# Substitutions in a minibinder against ATP synthase subunit delta

The starting design is a 72-residue minibinder that sets one strand and two helices against ATP synthase subunit delta from unclassified Candidatus Saccharibacteria.

Target sequence: MAPEPETAKPAKTAMKLPVLVSSPVDVGRLVRELQVIDESMLQLKLRKGTAAVRLPKTSQLMDQTAQLNKLNLLHVADRKQLQTFLETVVAKAPVLHISFSADPSVPFIEKLITWLRREIHPQILLTIGLQPNTGAGCMVRSTNHYFDFTLRKKFADNHQLLLDKLAPKAGKT

Starting binder sequence: DFDFAEMISVRGGKVYVPASPNFSFFLELLDIAENREARRRLSRRELRIAERLYRRFQRQFKRALLRPFARQ

In silico complex, binder last:
Amino acid sequence: MAPEPETAKPAKTAMKLPVLVSSPVDVGRLVRELQVIDESMLQLKLRKGTAAVRLPKTSQLMDQTAQLNKLNLLHVADRKQLQTFLETVVAKAPVLHISFSADPSVPFIEKLITWLRREIHPQILLTIGLQPNTGAGCMVRSTNHYFDFTLRKKFADNHQLLLDKLAPKAGKT
Amino acid sequence: DFDFAEMISVRGGKVYVPASPNFSFFLELLDIAENREARRRLSRRELRIAERLYRRFQRQFKRALLRPFARQ
Repeated sequence: MAPEPETAKPAKTAMKLPVLVSSPVDVGRLVRELQVIDESMLQLKLRKGTAAVRLPKTSQLMDQTAQLNKLNLLHVADRKQLQTFLETVVAKAPVLHISFSADPSVPFIEKLITWLRREIHPQILLTIGLQPNTGAGCMVRSTNHYFDFTLRKKFADNHQLLLDKLAPKAGKT
Repeated sequence: DFDFAEMISVRGGKVYVPASPNFSFFLELLDIAENREARRRLSRRELRIAERLYRRFQRQFKRALLRPFARQ
């Protein structure tokens, strides 16, 4: 007998990571939490003899992951699909380590990881390091206002240099 | 020259991008590409140059990052 979900579930193998799940540590937390959920559901099934009617409390990471992929974690099939996906990410996802001179803002990191997954690799993971001897663009980012001012100055400085390189004959005899 | 490939190293299956003025400048260009307010602060000429440089860095960045992972 064929399984019932032959047509009902368009949620395919092309699963995605939410922005909040940005690093290998975050993925590991999801793997461990999913194991806890599986054990909890099995325990409830054994006690009641029927399917569990509610999940144990889930983390924000798990909630966003399930929501993004349209998963119902009460269903064994959905948990299995997620487990397979997370194991693939653990085994094969590229990891990028970027060093900053000061902690980048959360909104900036969200833009960066969104861009990386759109333009580079859909499962790319990011780790952040600090390297205090860095140039002005990666220096202290304690306020968005200060960063915006520094960004405009750096673009102006590099804009002029770039203009000189892109149009070198204009400035020569 | 903005050669992004010189700034990338691979160790232990991870790709490292150390902090640098060139990478900082790329991040500024990325912010301009993704932020309508930032784009409105620039002249038409500045936007053309920023877009050209952004595509150049983007291409170099993709090439450098995907090379270690292309076999996976």

Binder strand 2 and the following loop form backbone hydrogen bonds with target V95, H97 and S99. Helix 1 covers target I98, F100, F108 and W115, and forms salt bridges with K111 and R118. Helix 3 spans the target from F155, L162 and L166 to W115, I120 and P94.

The structures and binding effects, however plausible, are computed predictions, not measurements. Each step modifies the best design so far and is compared with it.

## 1. L27W and K62H

Carrying L27W and K62H, the binder is predicted to bind less well than the starting design. Binder L27 rests against target F100 and F108, while binder K62 forms a salt bridge with target E119. The variant cannot be placed reliably. Crowding by tryptophan or loss of the salt bridge could be responsible.

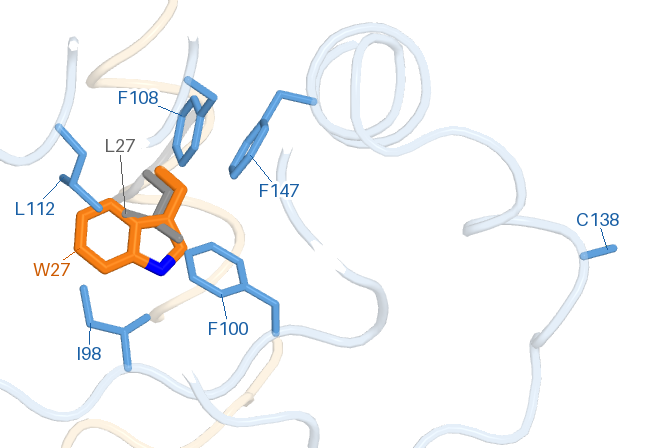
L27W near target F100, F108 and L112, with the old side chain gray, the new one orange and target residues blue. In every panel, a dashed line is a polar contact in that particular model; only those that persist from model to model count as bonds in the text.

## 2. F23Y

F23Y makes predicted binding weaker. Binder F23, in helix 1, lies against target I98, and the tyrosine variant has no dependable binding geometry. Since tyrosine adds only a hydroxyl, this hydrophobic site probably tolerates the extra polarity or length poorly.

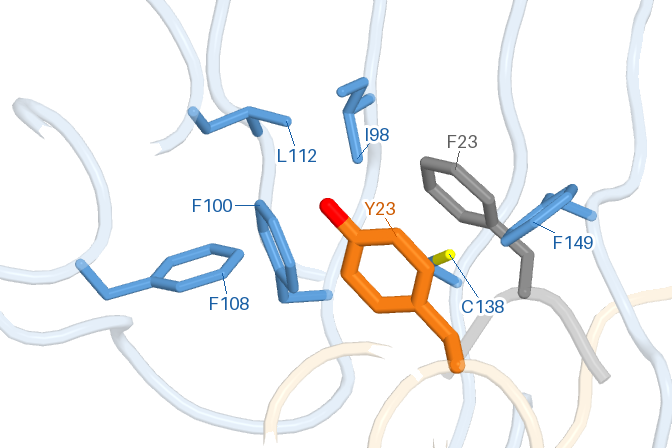
F23Y with target I98, F100 and F149.

## 3. L42P and F61M

The pair L42P and F61M is likely a setback. Binder L42, in a loop, grazes target F155, and F61 in helix 3 leans on target W115. The variant's placement is uncertain. Proline may distort the loop, or methionine may be a poor replacement for an aromatic ring.

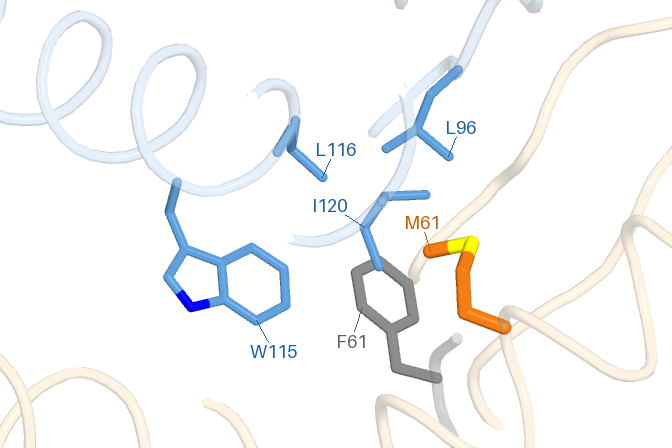
F61M laid onto the earlier design's pose, with target L96, W115 and I120.

## 4. E34K

With E34K in place, the binder is expected to bind as before. This helix 1 position gives up its salt bridge with target R118, and lysine finds no lasting partner. Binder V17 gains contact with target I98, while binder E28 leaves target L151. The salt bridge appears dispensable, but the substitution is not kept.

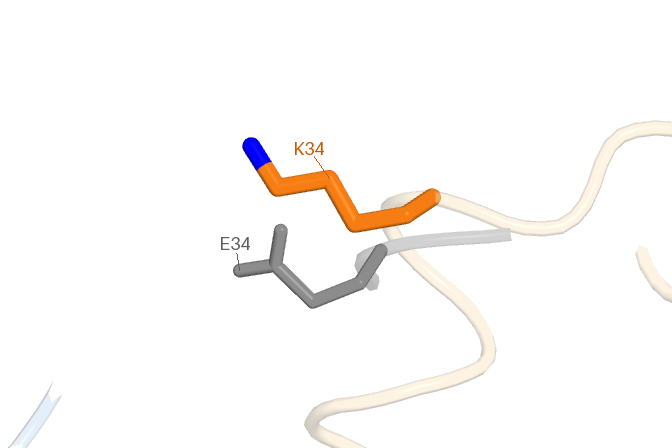
E34K with the old binder laid onto the new pose and no target residue near enough to draw.

## 5. F23Y and S24H

With F23Y and S24H, the binder is impaired in modelled binding. Beside the contact between binder F23 and target I98, binder S24 only brushes target C138. No trustworthy arrangement emerges for the variant. F23Y is unfavorable alone, so histidine need not be at fault.

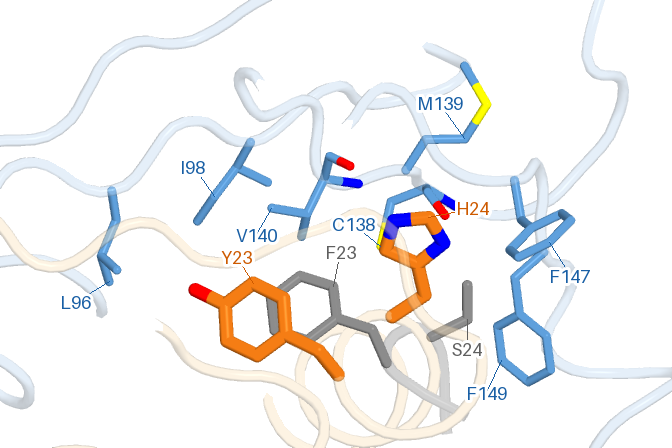
F23Y and S24H with target I98, C138 and F147.

## 6. S24I

S24I makes computed binding no different. Serine's marginal contact with target C138 disappears, and isoleucine forms no persistent replacement. The added hydrophobic surface seems to go unused, and the starting design stays.

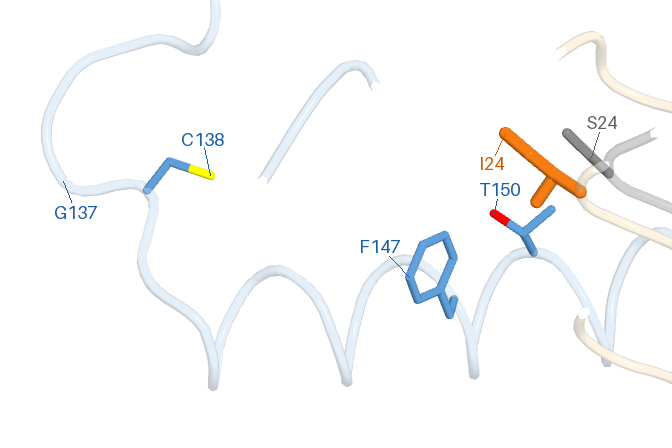
S24I with target C138, F147 and T150.

## 7. E28F and R41Q

Combining E28F and R41Q is likely a wash. In helix 1, F28 retains contact with target L151 and also reaches F155. In helix 2, position 41 goes from skimming target R152 to a backbone hydrogen bond with it. Binder I49 loses target L162, however, which may offset these gains. Neither substitution is kept.

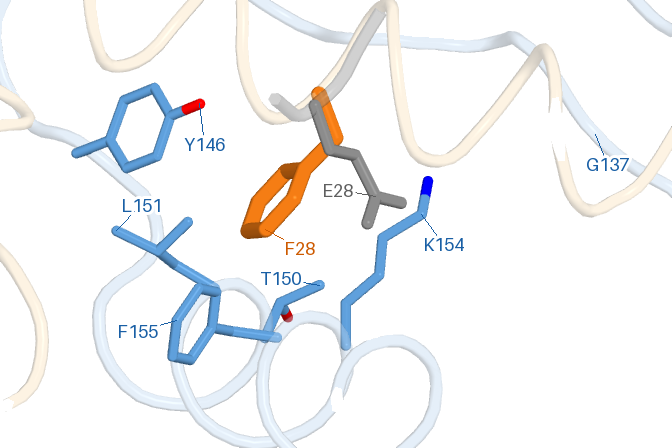
E28F with target L151, K154 and F155.

## 8. K14W and I32M

Once K14W and I32M are introduced, the binder is predicted to hold the target more loosely. Binder K14, in strand 2, lies against target V95, whereas I32 in helix 1 has no regular target partner. The variant lacks a well-defined placement. Tryptophan might disturb the strand pairing, but its effect cannot be separated from methionine's.

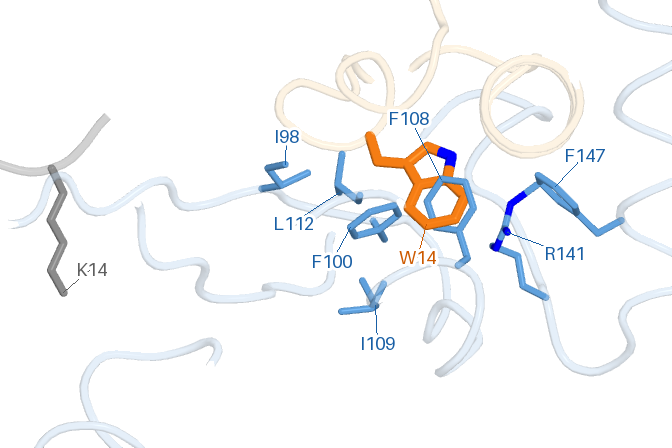
K14W laid onto the earlier design's pose, with target I98, F100 and F108.

## 9. S24L

Carrying S24L, the binder is unchanged in predicted binding. Position 24 trades a faint contact with target C138 for one with F147. The binder shifts, and its L30 meets target K111. As with isoleucine, a larger nonpolar side chain seems to find little to grip, and it is not retained.

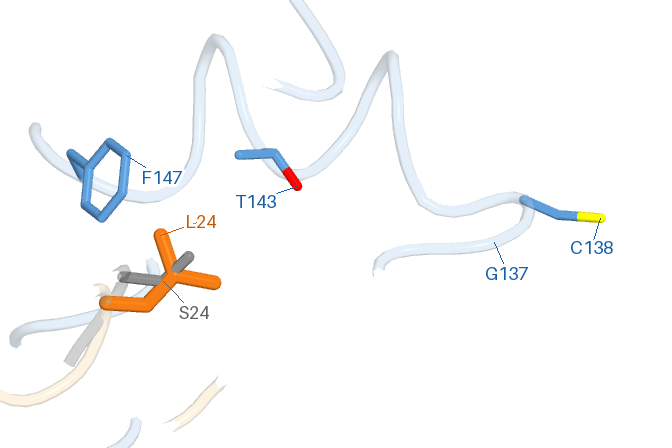
S24L with target C138, T143 and F147.

## 10. E46V and L65R

E46V and L65R together weaken modelled binding. Both lie in helix 3, where E46 contacts target F155 and L65 sits against target L96 and I120. The new complex is too uncertain to interpret. Placing a charge on that hydrophobic patch is a plausible cost, although E46V may contribute.

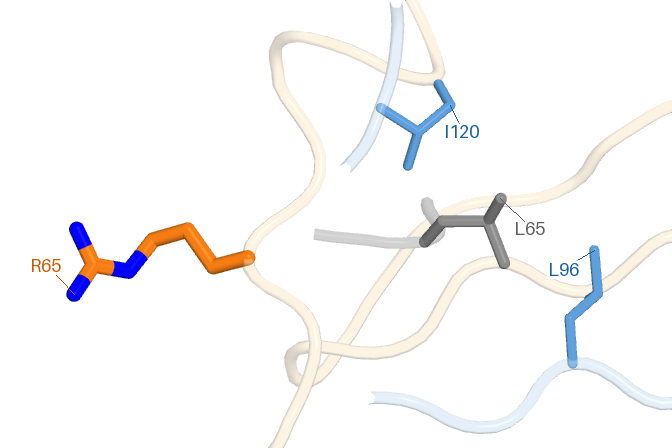
L65R laid onto the earlier design's pose, with target L96 and I120.

## 11. E28V and E46G

E28V with E46G is likely a setback. The original glutamates rest on target L151 and F155, respectively, and the variant has no reliable docking position. Valine and especially glycine favor helices less than glutamate does, so weakened helices or shorter reach could explain the result.

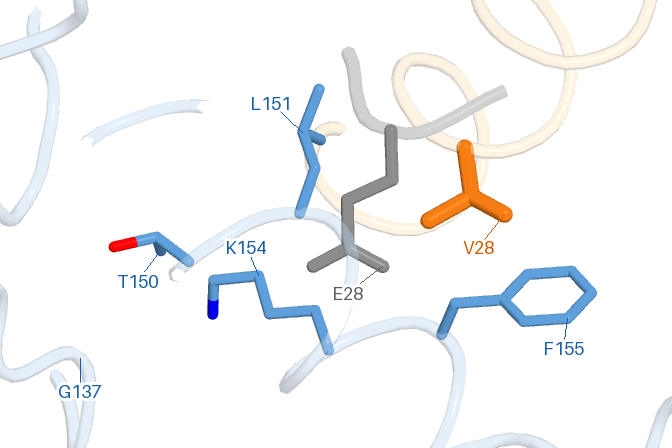
E28V with target L151, K154 and F155.

## 12. N35D and A38K

With N35D and A38K in place, the binder is predicted to bind far more tightly. Binder N35, in the loop after helix 1, hardly reaches target K111, whereas D35 forms a salt bridge with it. In helix 2, A38 has no stable contact, and K38 brings a like charge near that same target lysine. Binder L66 loses target I120. The salt bridge is the likeliest source of the gain, though neither substitution is tested alone. Both are carried forward.

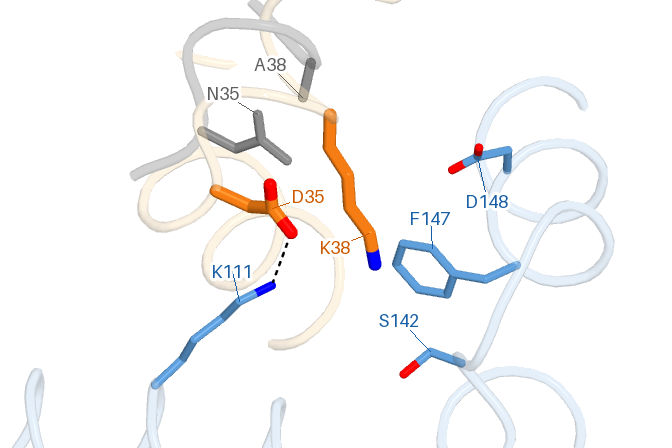
N35D and A38K with target K111, F147 and D148.

## 13. R56E

Carrying R56E, the binder falls behind the best design so far in predicted binding. R56 in helix 3 lies along target L166, while glutamate makes no sustained contact. Binder F2 and L30 gain contacts with target K165 and K111, respectively, apparently without compensating. Arginine's reach or charge may matter here, and it stays.

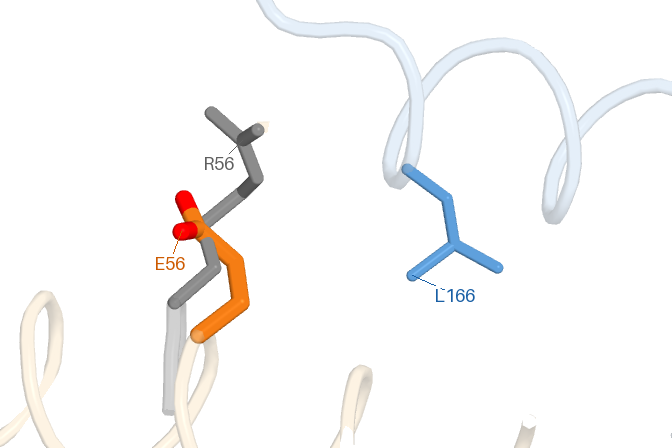
R56E with target L166.

## 14. L27A

L27A makes predicted binding stronger. In helix 1, alanine keeps leucine's contact with target F108 but gives up F100. Binder F23 now reaches target F100, and binder L30 reaches target F108. Farther away, binder R45 gains a hydrogen bond to target H159, and binder L53 loses target L162. A small residue may let its neighbors settle closer, consistent with the setback involving tryptophan in step 1. L27A is kept.

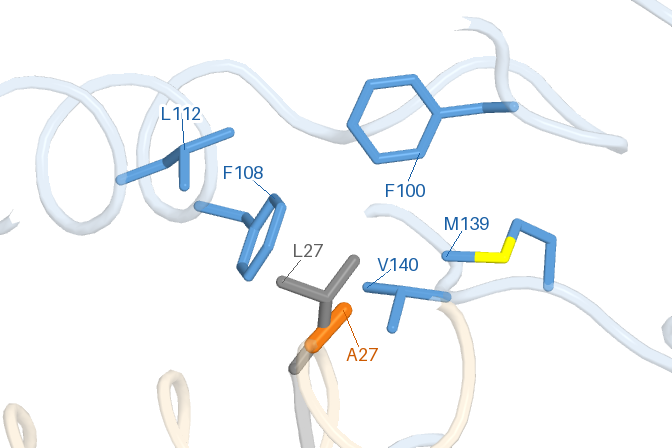
L27A with target F100, F108 and L112.

## 15. F25M and E34M

The pair F25M and E34M is likely an improvement. In helix 1, M25 keeps contact with target K154 but drops L151 and L162. M34 stays against target K111 and exchanges the R118 salt bridge for contact with T114. Also lost are binder E28's salt bridge with target K154, binder D31's contact with target F147, and binder R41's backbone hydrogen bond with target R152. Flexible methionine may fit these surfaces better, but the contacts, mostly losses, do not explain the gain. Both substitutions are carried forward.

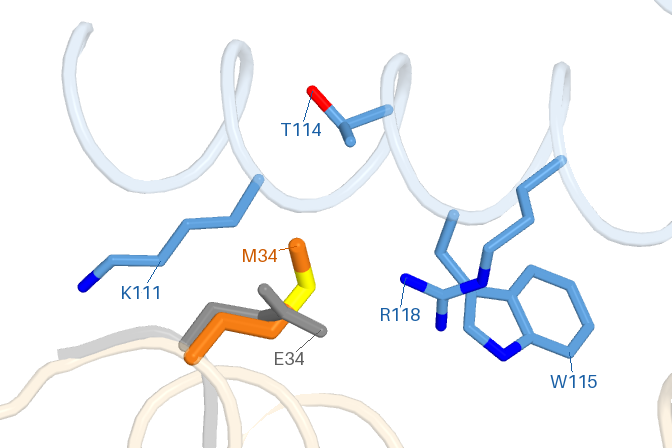
E34M with target K111, T114 and R118.

## 16. K14E and P68A

Once K14E and P68A are introduced, the binder is expected to bind more tightly. In strand 2, E14 preserves the contact with target V95 and adds a hydrogen bond to H97. Binder position 68 has no consistent target contact before or after, but neighboring F69 gains one with target V95. Glutamate may reinforce the strand pairing, and removing proline may relax the end of helix 3. Both are kept, with their shares of the gain unresolved.

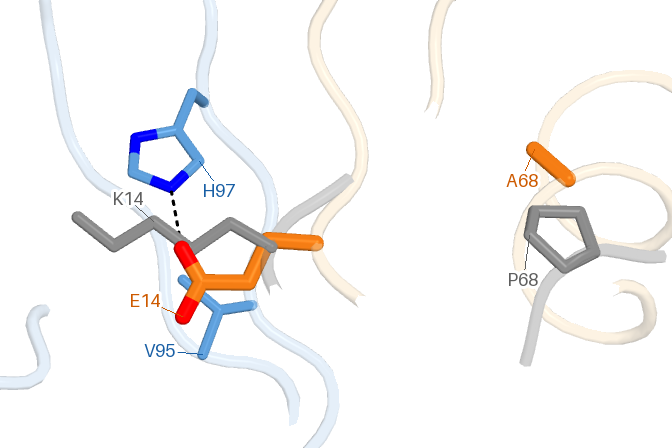
K14E and P68A with target V95 and H97.

## 17. R41Y

Carrying R41Y, the binder roughly matches the best design so far in computed binding. R41 in helix 2 only skirts target N144, H145 and D148. Tyrosine rests against target N144, hydrogen bonds to it, and adds a backbone hydrogen bond with R152. Binder E28 and I49 lose target F147 and L162, respectively, perhaps cancelling the benefit. The substitution is not kept.

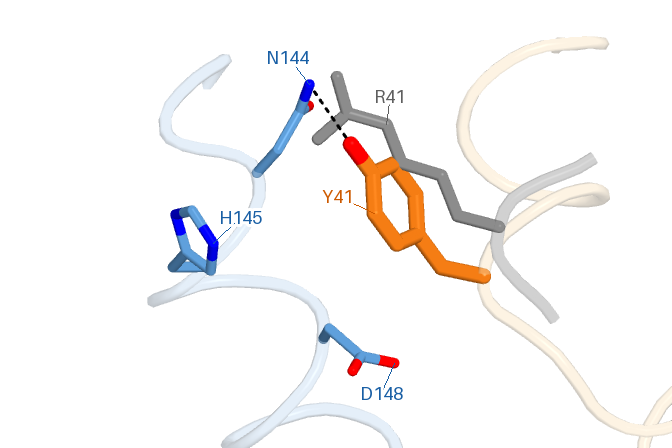
R41Y with target N144, H145 and D148.

## Final design and interface preferences

The best design overall carries K14E, F25M, L27A, E34M, N35D, A38K and P68A. It is predicted to bind far better than the starting design, and its interface is modelled with confidence.

Final binder sequence: DFDFAEMISVRGGEVYVPASPNFSMFAELLDIAMDREKRRRLSRRELRIAERLYRRFQRQFKRALLRAFARQ

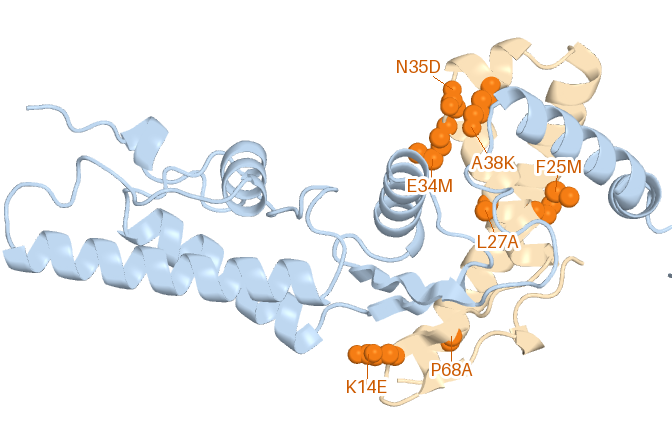
The final complex, with the target pale blue, the binder pale orange and side chains that differ from the start as orange spheres.

The predictions favor a paired strand beside a broad hydrophobic face. Binder V15, V17 and A19 supply backbone hydrogen bonds to target V95, H97 and S99. Nonpolar binder F23, F26, L30 and F61 cover target I98, F100, F108, L112 and W115, with a small side chain preferred at binder position 27. Binder L65 and F69 cover target L96 and I120, while binder I49 and L53 meet target L162.

Around this face, the predictions favor acidic binder residues at 31 and 35 toward target K111, a hydrogen-bonding glutamate at 14 toward target H97, and arginine at 56 beside target K165 and L166. Binder K62 retains its salt bridge with target E119. Support for binder E14, M25, M34, D35, K38 and A68 comes only from paired substitutions.

The clearest changes to avoid in the binder are tyrosine at 23 and glutamate at 56. Paired steps also caution against tryptophan at 14 or 27, valine or glycine at 46, and arginine at 65. Larger aliphatic residues at 24 and added contacts at 41 bring no predicted benefit. Overall, the models favor side chains that suit their own site while leaving the rest of the interface seated.